The binder covers a stretch of strands and adjoining loops on a carboxypeptidase regulatory-like domain protein from Calidithermus, where aromatic and leucine side chains lie beside glutamines and arginines.

Target sequence: MGVVSNEALCPCLLKVNTGIAGAQVRLSRGGTDLGAQSGGEVLFQGLEAGEYTLRVEAAEYQPFEFQLQLRNNRELTVYLLKR

Starting binder, a 63-residue helical miniprotein: SVSDEEVEDLFFIGLIKYYKAKKEGKNPEEVKRLILKKFKELAKENPKAEEYARKFLKQIEKS

The two are predicted to dock like this:
Amino acid sequence: MGVVSNEALCPCLLKVNTGIAGAQVRLSRGGTDLGAQSGGEVLFQGLEAGEYTLRVEAAEYQPFEFQLQLRNNRELTVYLLKR
Amino acid sequence: SVSDEEVEDLFFIGLIKYYKAKKEGKNPEEVKRLILKKFKELAKENPKAEEYARKFLKQIEKS
């Protein structure tokens, strides 16, 4: 059907591996903050298909930000650079 | 065909490989060359790979 597009394949999971227990992982979409989680490994569930901004911050590390497409379940590993 | 997600995955994986090689002193410039080659192959089917190759280069300049 016409809505069989990317949205029909969600709700989606997004797993983000940072390897840093104190890393804060934030998702937003269209300027709306969808929440943040902390950990070396975090999981976002129930996500609609679409484009998200992923932001990862941790003490002693440079902020990381990326615009990602989500159309299916995904697992990402973010390599943070020290300050 | 090559999806946007596949191009994005190469970006994330490429950064991991490059920085691990750099940290371990194991020829990070060769890893950079191989990752750029992979982006060039993906660009044959998804032109966003050219944009992400530039983003990859910009990101590794930060270190």

All structures and binding effects here are computed, not measured, and may be mistaken. Each candidate is made from the template, the best design so far. Changed residues always belong to the binder, and the partners they touch to the target.

## Candidate 1

Binder Glu5 lies against target Gln69, Arg71 and Arg74, and binder Phe12 against Phe64, Phe66 and Leu76. If the template acquires glutamate 5 to lysine and phenylalanine 12 to methionine, which way does binding move?

Result: Sharply downward, by prediction. No reliable bound arrangement emerges. The arginines may repel lysine, though losing the ring could also matter.

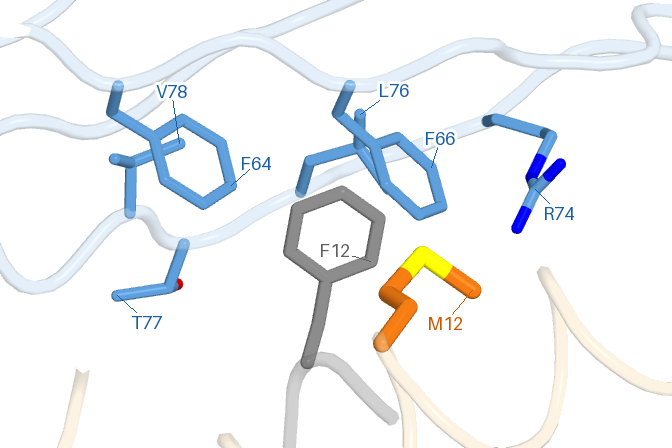
Phenylalanine 12 to methionine near target Phe64, Phe66 and Leu76, with the old side chain gray, the new orange and target residues blue. These views use one predicted model apiece and draw its polar contacts as dashes; only those that persist from model to model count as bonds in the text.

## Candidate 2

Binder Glu8 forms a salt bridge with Arg74 and a hydrogen bond to the Gln69 backbone. Is glutamate 8 to arginine, with glutamate 5 to tyrosine and phenylalanine 12 to tryptophan, an improvement?

Result: No, a large predicted regression, leaving the binder's placement uncertain. Positive charge facing Arg74 is one plausible cause.

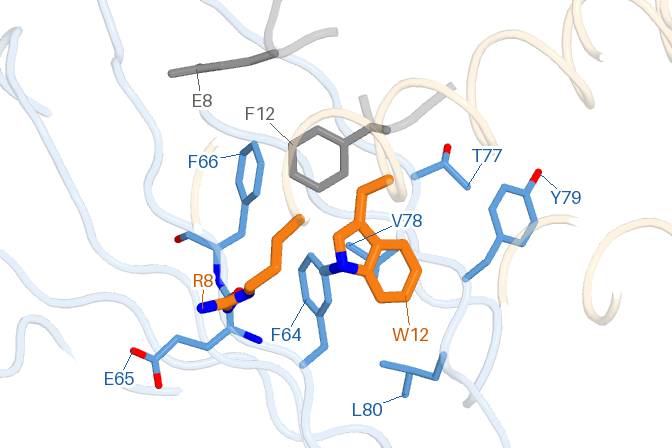
Phenylalanine 12 to tryptophan and glutamate 8 to arginine, with target Phe64, Phe66 and Tyr79.

## Candidate 3

Further along the first helix, Ile16 rests on Thr77 and Lys23 grazes Tyr79. Is isoleucine 16 to threonine with lysine 23 to glutamate an upgrade or a downgrade?

Result: A predicted upgrade, and the new template. Thr16 and binder Lys20 settle against Tyr79, to which Glu23 hydrogen-bonds. Binder Asp4 pairs with Arg71 and Leu15 reaches Phe64, while Glu8 leaves Leu68. Engaging Tyr79 probably helps, though neither change is tested alone.

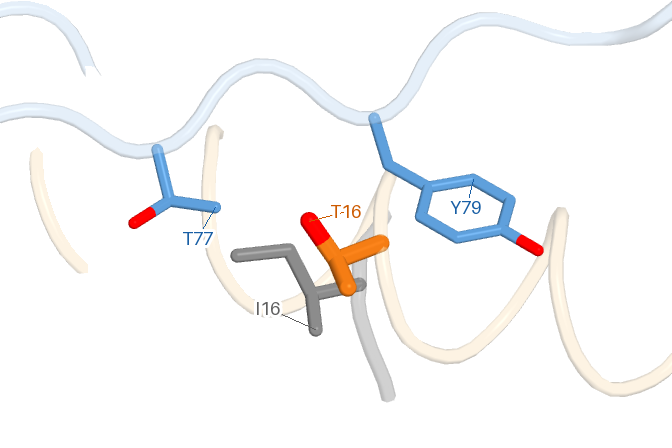
Isoleucine 16 to threonine beside target Thr77 and Tyr79.

## Candidate 4

With Asp4 on Arg71 and Leu15 on Phe64, what is the verdict on aspartate 4 to glutamate plus leucine 15 to phenylalanine: help, hindrance or neither?

Result: A hindrance, as modelled. Glu4 moves to Gln69 and Phe15 to Tyr79 and Leu81, while binder Phe12 loses Val78. The new contacts may not repay the lost salt bridge.

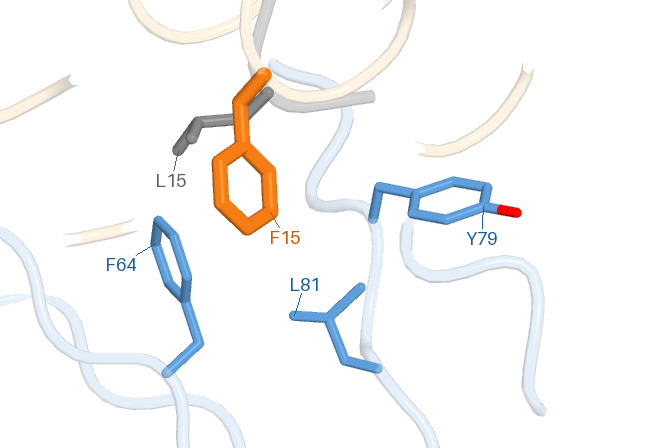
Leucine 15 to phenylalanine among target Phe64, Tyr79 and Leu81.

## Candidate 5

Phe11 touches Phe66, and Phe12 nestles among Phe64, Phe66, Leu76 and Val78. Do phenylalanine 11 to isoleucine and phenylalanine 12 to tyrosine improve complementarity?

Result: No, predicted binding worsens greatly, with no dependable complex. Tyrosine's hydroxyl may suit this oily patch poorly, or isoleucine may cover Phe66 less well.

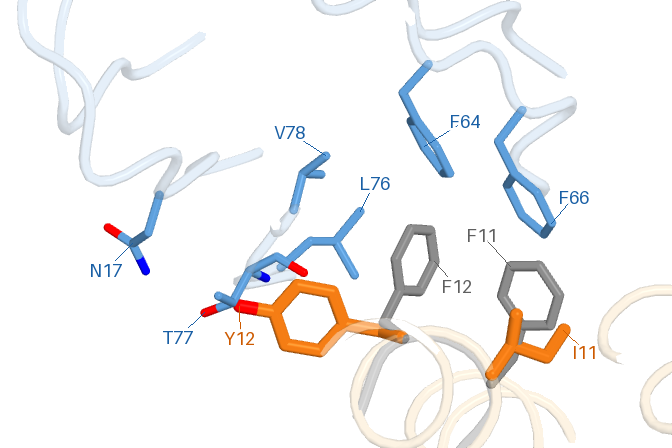
Phenylalanine 12 to tyrosine and phenylalanine 11 to isoleucine, overlaid on the template's pose near target Phe64, Phe66 and Leu76.

## Candidate 6

Glu8 holds Gln69 and Arg74, Phe11 meets Phe66, and third-helix Gln59 meets Phe64. How do glutamate 8 to isoleucine, phenylalanine 11 to glutamine and glutamine 59 to aspartate change affinity?

Result: They are expected to lower it greatly, and the binder finds no clear seat. Polar bonds and nonpolar packing are probably lost together.

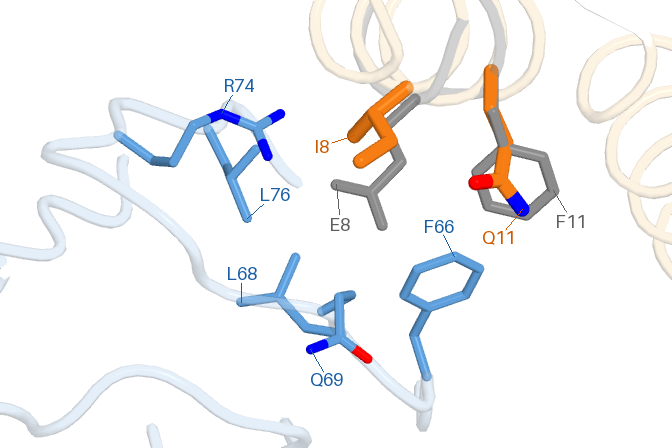
Glutamate 8 to isoleucine and phenylalanine 11 to glutamine, overlaid on the template's pose near target Phe66, Gln69 and Arg74.

## Candidate 7

Glu5 hydrogen-bonds to Asn72, Asp9 pairs with Arg74, and Phe12 fills the hydrophobic patch. Where does binding go with glutamate 5 to tyrosine, aspartate 9 to asparagine and phenylalanine 12 to glutamine?

Result: Far downward in the prediction, with no trustworthy arrangement. Neutralizing a partner of Arg74 and putting an amide among oily side chains could both be costly.

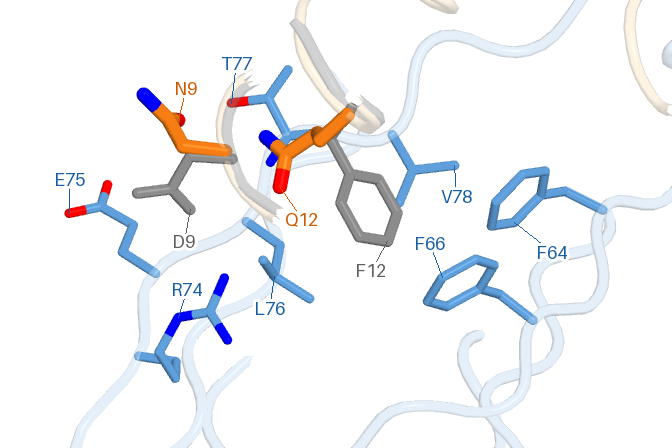
Phenylalanine 12 to glutamine and aspartate 9 to asparagine, overlaid on the template's pose near target Phe66, Arg74 and Leu76.

## Candidate 8

Unlike Phe12 in its patch, second-helix Leu42 has no lasting target contact. Does phenylalanine 12 to leucine with leucine 42 to methionine represent an improvement?

Result: Yes, a computed improvement, and both are kept. Leu12 retains Phe64, Phe66 and Leu76 but not Val78, and binder Glu8 regains Leu68. Met42 stays off the target. Compact, nonpolar leucine may let the helix sit better, though its share is not isolated.

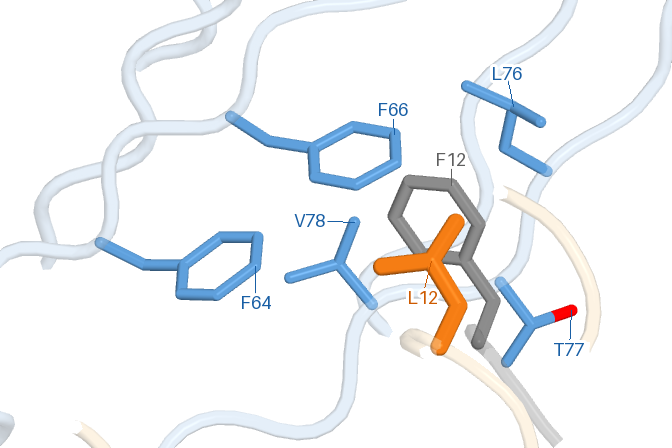
Phenylalanine 12 to leucine against target Phe64, Phe66 and Leu76.

## Candidate 9

Glu8 lies along Phe66, Leu68 and Gln69 while bonding to Arg74 and the Gln69 backbone. Is glutamate 8 to valine an upgrade or a downgrade?

Result: A severe predicted downgrade, without a settled complex. Valine can make neither the salt bridge nor the hydrogen bond, which suggests that nonpolar contact is not enough here.

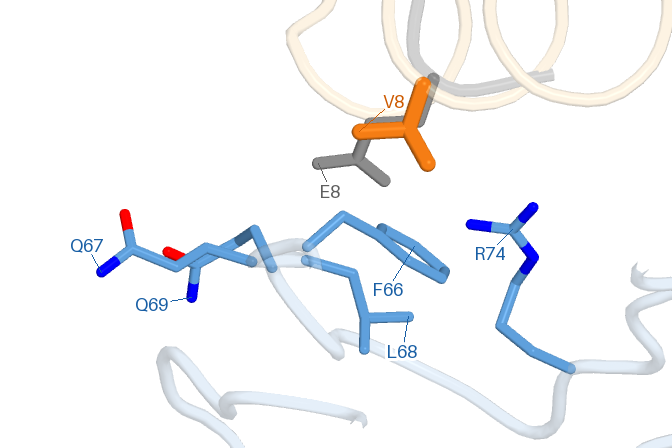
Glutamate 8 to valine near target Leu68, Gln69 and Arg74.

## Candidate 10

Glu8 pairs with Arg74, Gln59 touches Phe64, and third-helix Lys48 has no regular partner. Do glutamate 8 to lysine, lysine 48 to glutamate and glutamine 59 to isoleucine help, hinder or neither?

Result: They hinder modelled binding badly, and the placement is unresolved. Charge reversal beside Arg74 is the likeliest suspect of the three.

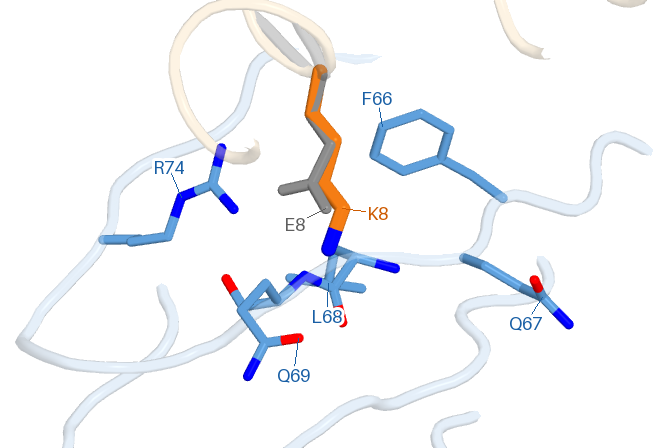
Glutamate 8 to lysine, overlaid on the template's pose near target Gln69 and Arg74.

## Candidate 11

First-helix Tyr19 leans on the target loop residues Tyr79 and Leu81. Does tyrosine 19 to leucine improve complementarity?

Result: Yes, predicted binding improves, and Leu19 joins the template. It touches the same two residues, so contacts alone do not explain the gain. A ring and hydroxyl appear unnecessary here.

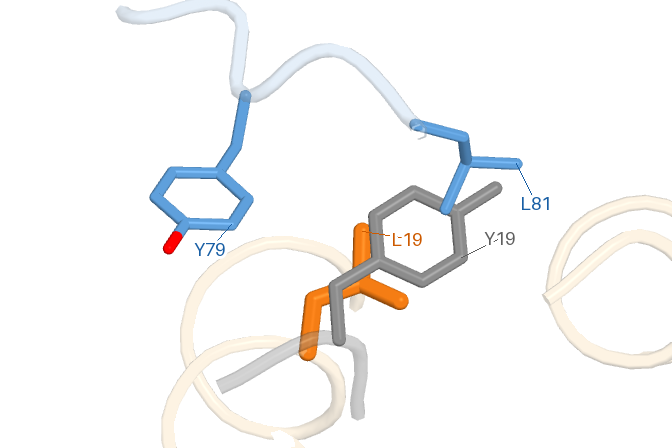
Tyrosine 19 to leucine beside target Tyr79 and Leu81.

## Candidate 12

Glu8 still links Arg74 and the Gln69 backbone. How does glutamate 8 to lysine, on its own, change affinity?

Result: It is predicted to lower it steeply, with no credible bound position. Lysine cannot accept the backbone hydrogen bond and probably repels Arg74.

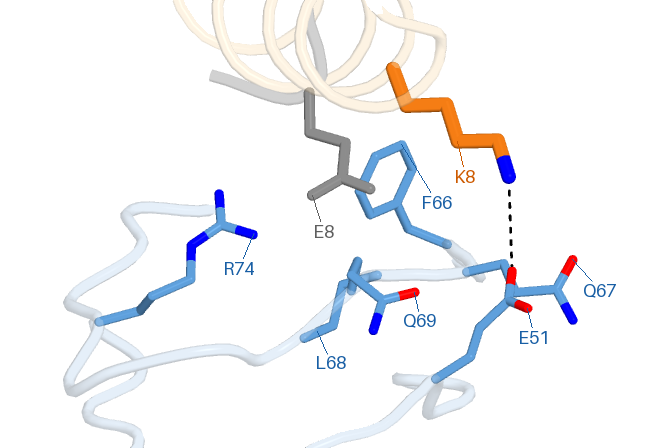
Glutamate 8 to lysine with target Phe66, Gln69 and Arg74.

## Candidate 13

Tyr52, on the third helix, rests against Phe66. If the template acquires tyrosine 52 to lysine, which way does binding move?

Result: Far downward, as computed. Lys52 hydrogen-bonds to the Gln67 backbone instead, and binder Asp4 pairs with Arg71, but binder Lys62 loses its bond to target Gln62. The new polar links apparently cannot replace nonpolar cover on Phe66.

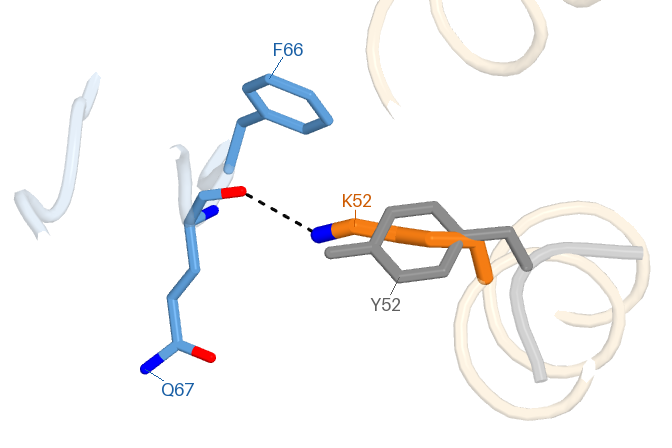
Tyrosine 52 to lysine near target Phe66 and Gln67.

## Candidate 14

Glu5 touches Gln69 and Arg74 and forms a salt bridge with Arg71, while Leu10 and Glu24 lack stable target contacts. Are glutamate 5 to glutamine, leucine 10 to valine and glutamate 24 to alanine an improvement?

Result: Yes, a predicted improvement, and all three carry forward. Gln5 keeps the packing and hydrogen-bonds to Asn72 and the Arg71 backbone, while its own backbone bonds to Arg74. An amide both donates and accepts hydrogen bonds, which may suit this loop, though the other changes could contribute.

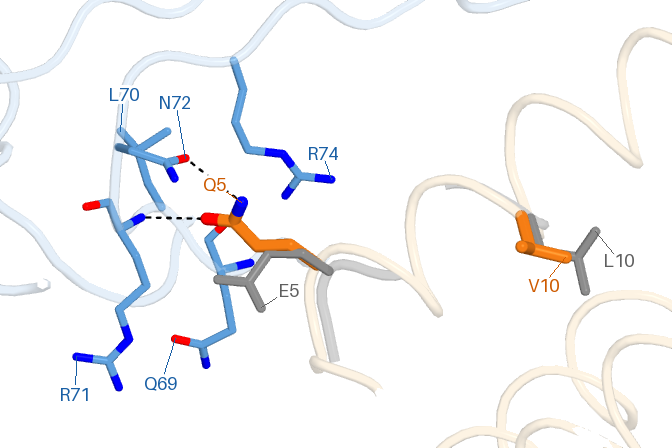
Glutamate 5 to glutamine and leucine 10 to valine, with target Arg71, Asn72 and Arg74.

## Candidate 15

At the binder's tail, Lys62 bonds through its backbone to target Gln62, and Ser63 touches Leu81. Is lysine 62 to serine with serine 63 to tryptophan an upgrade or a downgrade?

Result: A modelled downgrade. Trp63 keeps Leu81, but Ser62 disengages, binder Phe11 and Gln59 lose Phe64, and Tyr52 loses Phe66. The bulky ring may lever the binder off these phenylalanines.

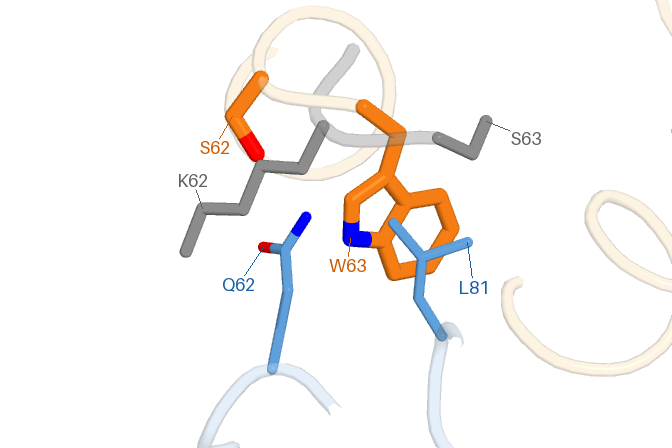
Serine 63 to tryptophan and lysine 62 to serine near target Gln62 and Leu81.

## Candidate 16

Tyr52 meets Phe66 and Gln59 meets Phe64, while Lys55 has no consistent partner. What is the verdict on tyrosine 52 to leucine, lysine 55 to arginine and glutamine 59 to glutamate?

Result: A help, by prediction, and the template takes all three. Leu52 still covers Phe66, and Arg55 hydrogen-bonds to the Glu65 backbone. Glu59 only brushes Phe64 and Leu81; binder Leu15 and Lys62 lose their contacts, while Asp4 gains Gln69. The new bond to the strand may outweigh the losses, but no change is isolated.

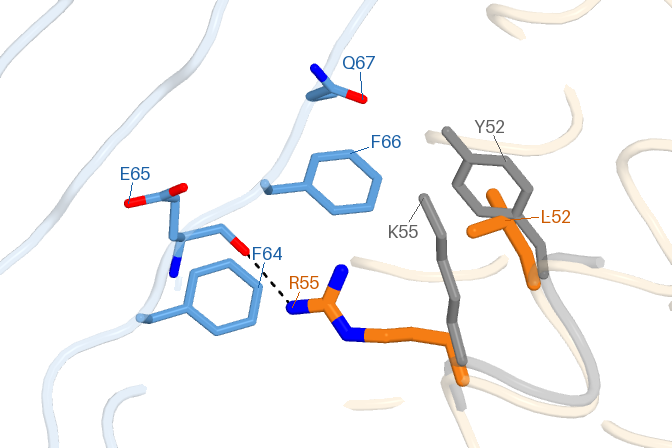
Tyrosine 52 to leucine and lysine 55 to arginine beside target Glu65 and Phe66.

## Candidate 17

Lys26 sits in a binder loop with no lasting hold on the target. Does lysine 26 to arginine improve complementarity?

Result: No, predicted binding is about the same, and Lys26 stays. Arginine keeps the charge and likewise finds no partner, which probably explains it.

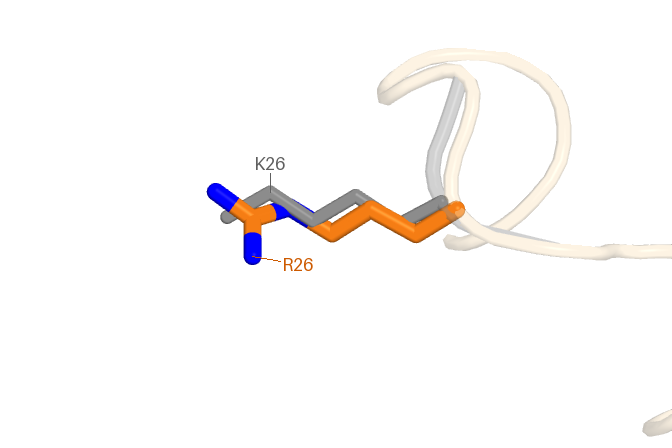
Lysine 26 to arginine, with no target residue near enough to draw.

## Candidate 18

Gln5 bonds to Arg71, Asn72 and Arg74, Leu52 covers Phe66, and Ser63 skims Leu81. How do glutamine 5 to tyrosine, leucine 52 to tyrosine and serine 63 to phenylalanine change affinity?

Result: Computed affinity falls greatly, and no convincing complex forms. Earlier templates tolerate Tyr52, so losing the amide or enlarging the tail seems the likelier cause.

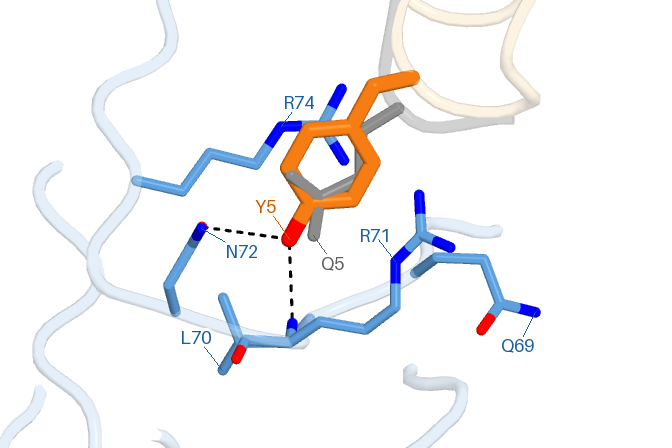
Glutamine 5 to tyrosine near target Arg71, Asn72 and Arg74.

## Candidate 19

Glu8 bonds to Gln69 and Arg74, Phe11 touches Phe64 and Phe66, and Leu52 touches Phe66. Which way does binding move with glutamate 8 to leucine, phenylalanine 11 to tryptophan and leucine 52 to tyrosine?

Result: Steeply downward, as predicted, with the binder's position in doubt. Losing Glu8 may suffice, although tryptophan could add crowding.

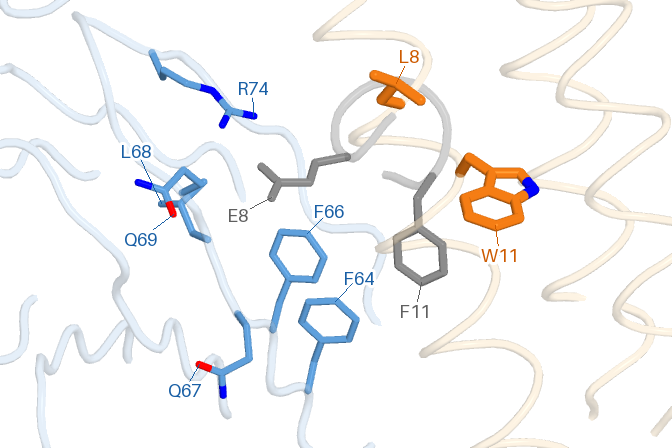
Glutamate 8 to leucine and phenylalanine 11 to tryptophan, with target Phe64, Phe66 and Arg74.

## What does this target want from a binder?

The best design is candidate 16, predicted to bind far better than the start, with a confidently modelled interface. It gathers the changes from candidates 3, 8, 11, 14 and 16.

Final sequence: SVSDQEVEDVFLIGLTKYLKAKEAGKNPEEVKRLILKKFKEMAKENPKAEELARRFLKEIEKS

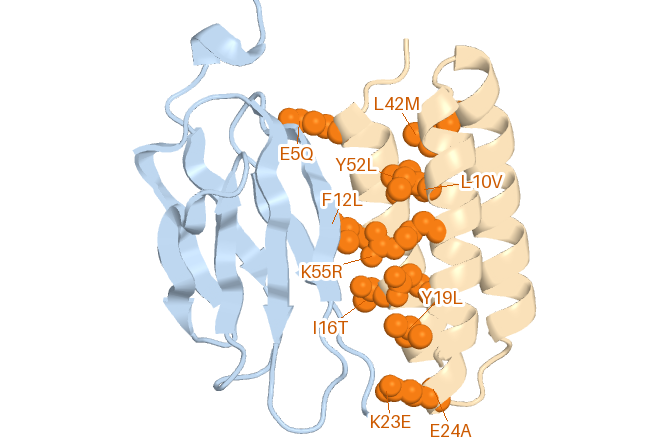
The final complex, with the target pale blue, the binder pale orange and side chains that differ from the start as orange spheres.

The predictions most clearly favor glutamate at binder position 8, bonding to target Arg74 and the Gln69 backbone. In the best design, binder Asp9 shares that arginine and Gln5 hydrogen-bonds to the neighboring loop.

Over target Phe64, Phe66 and Leu76, they favor nonpolar cover from binder Phe11, Leu12 and Leu52. Around target Tyr79, they favor binder Leu19, accompanied by Thr16, Lys20 and a hydrogen-bonding Glu23, while binder Arg55 reaches a strand backbone. Among interface positions, only 8, 19 and 52 are tested singly, so the other preferences are less certain.

The predictions argue against lysine or valine at binder position 8 and lysine at 52. More tentatively, they disfavor tyrosine or lysine at 5, polar groups at 11 and 12, and large rings at 63.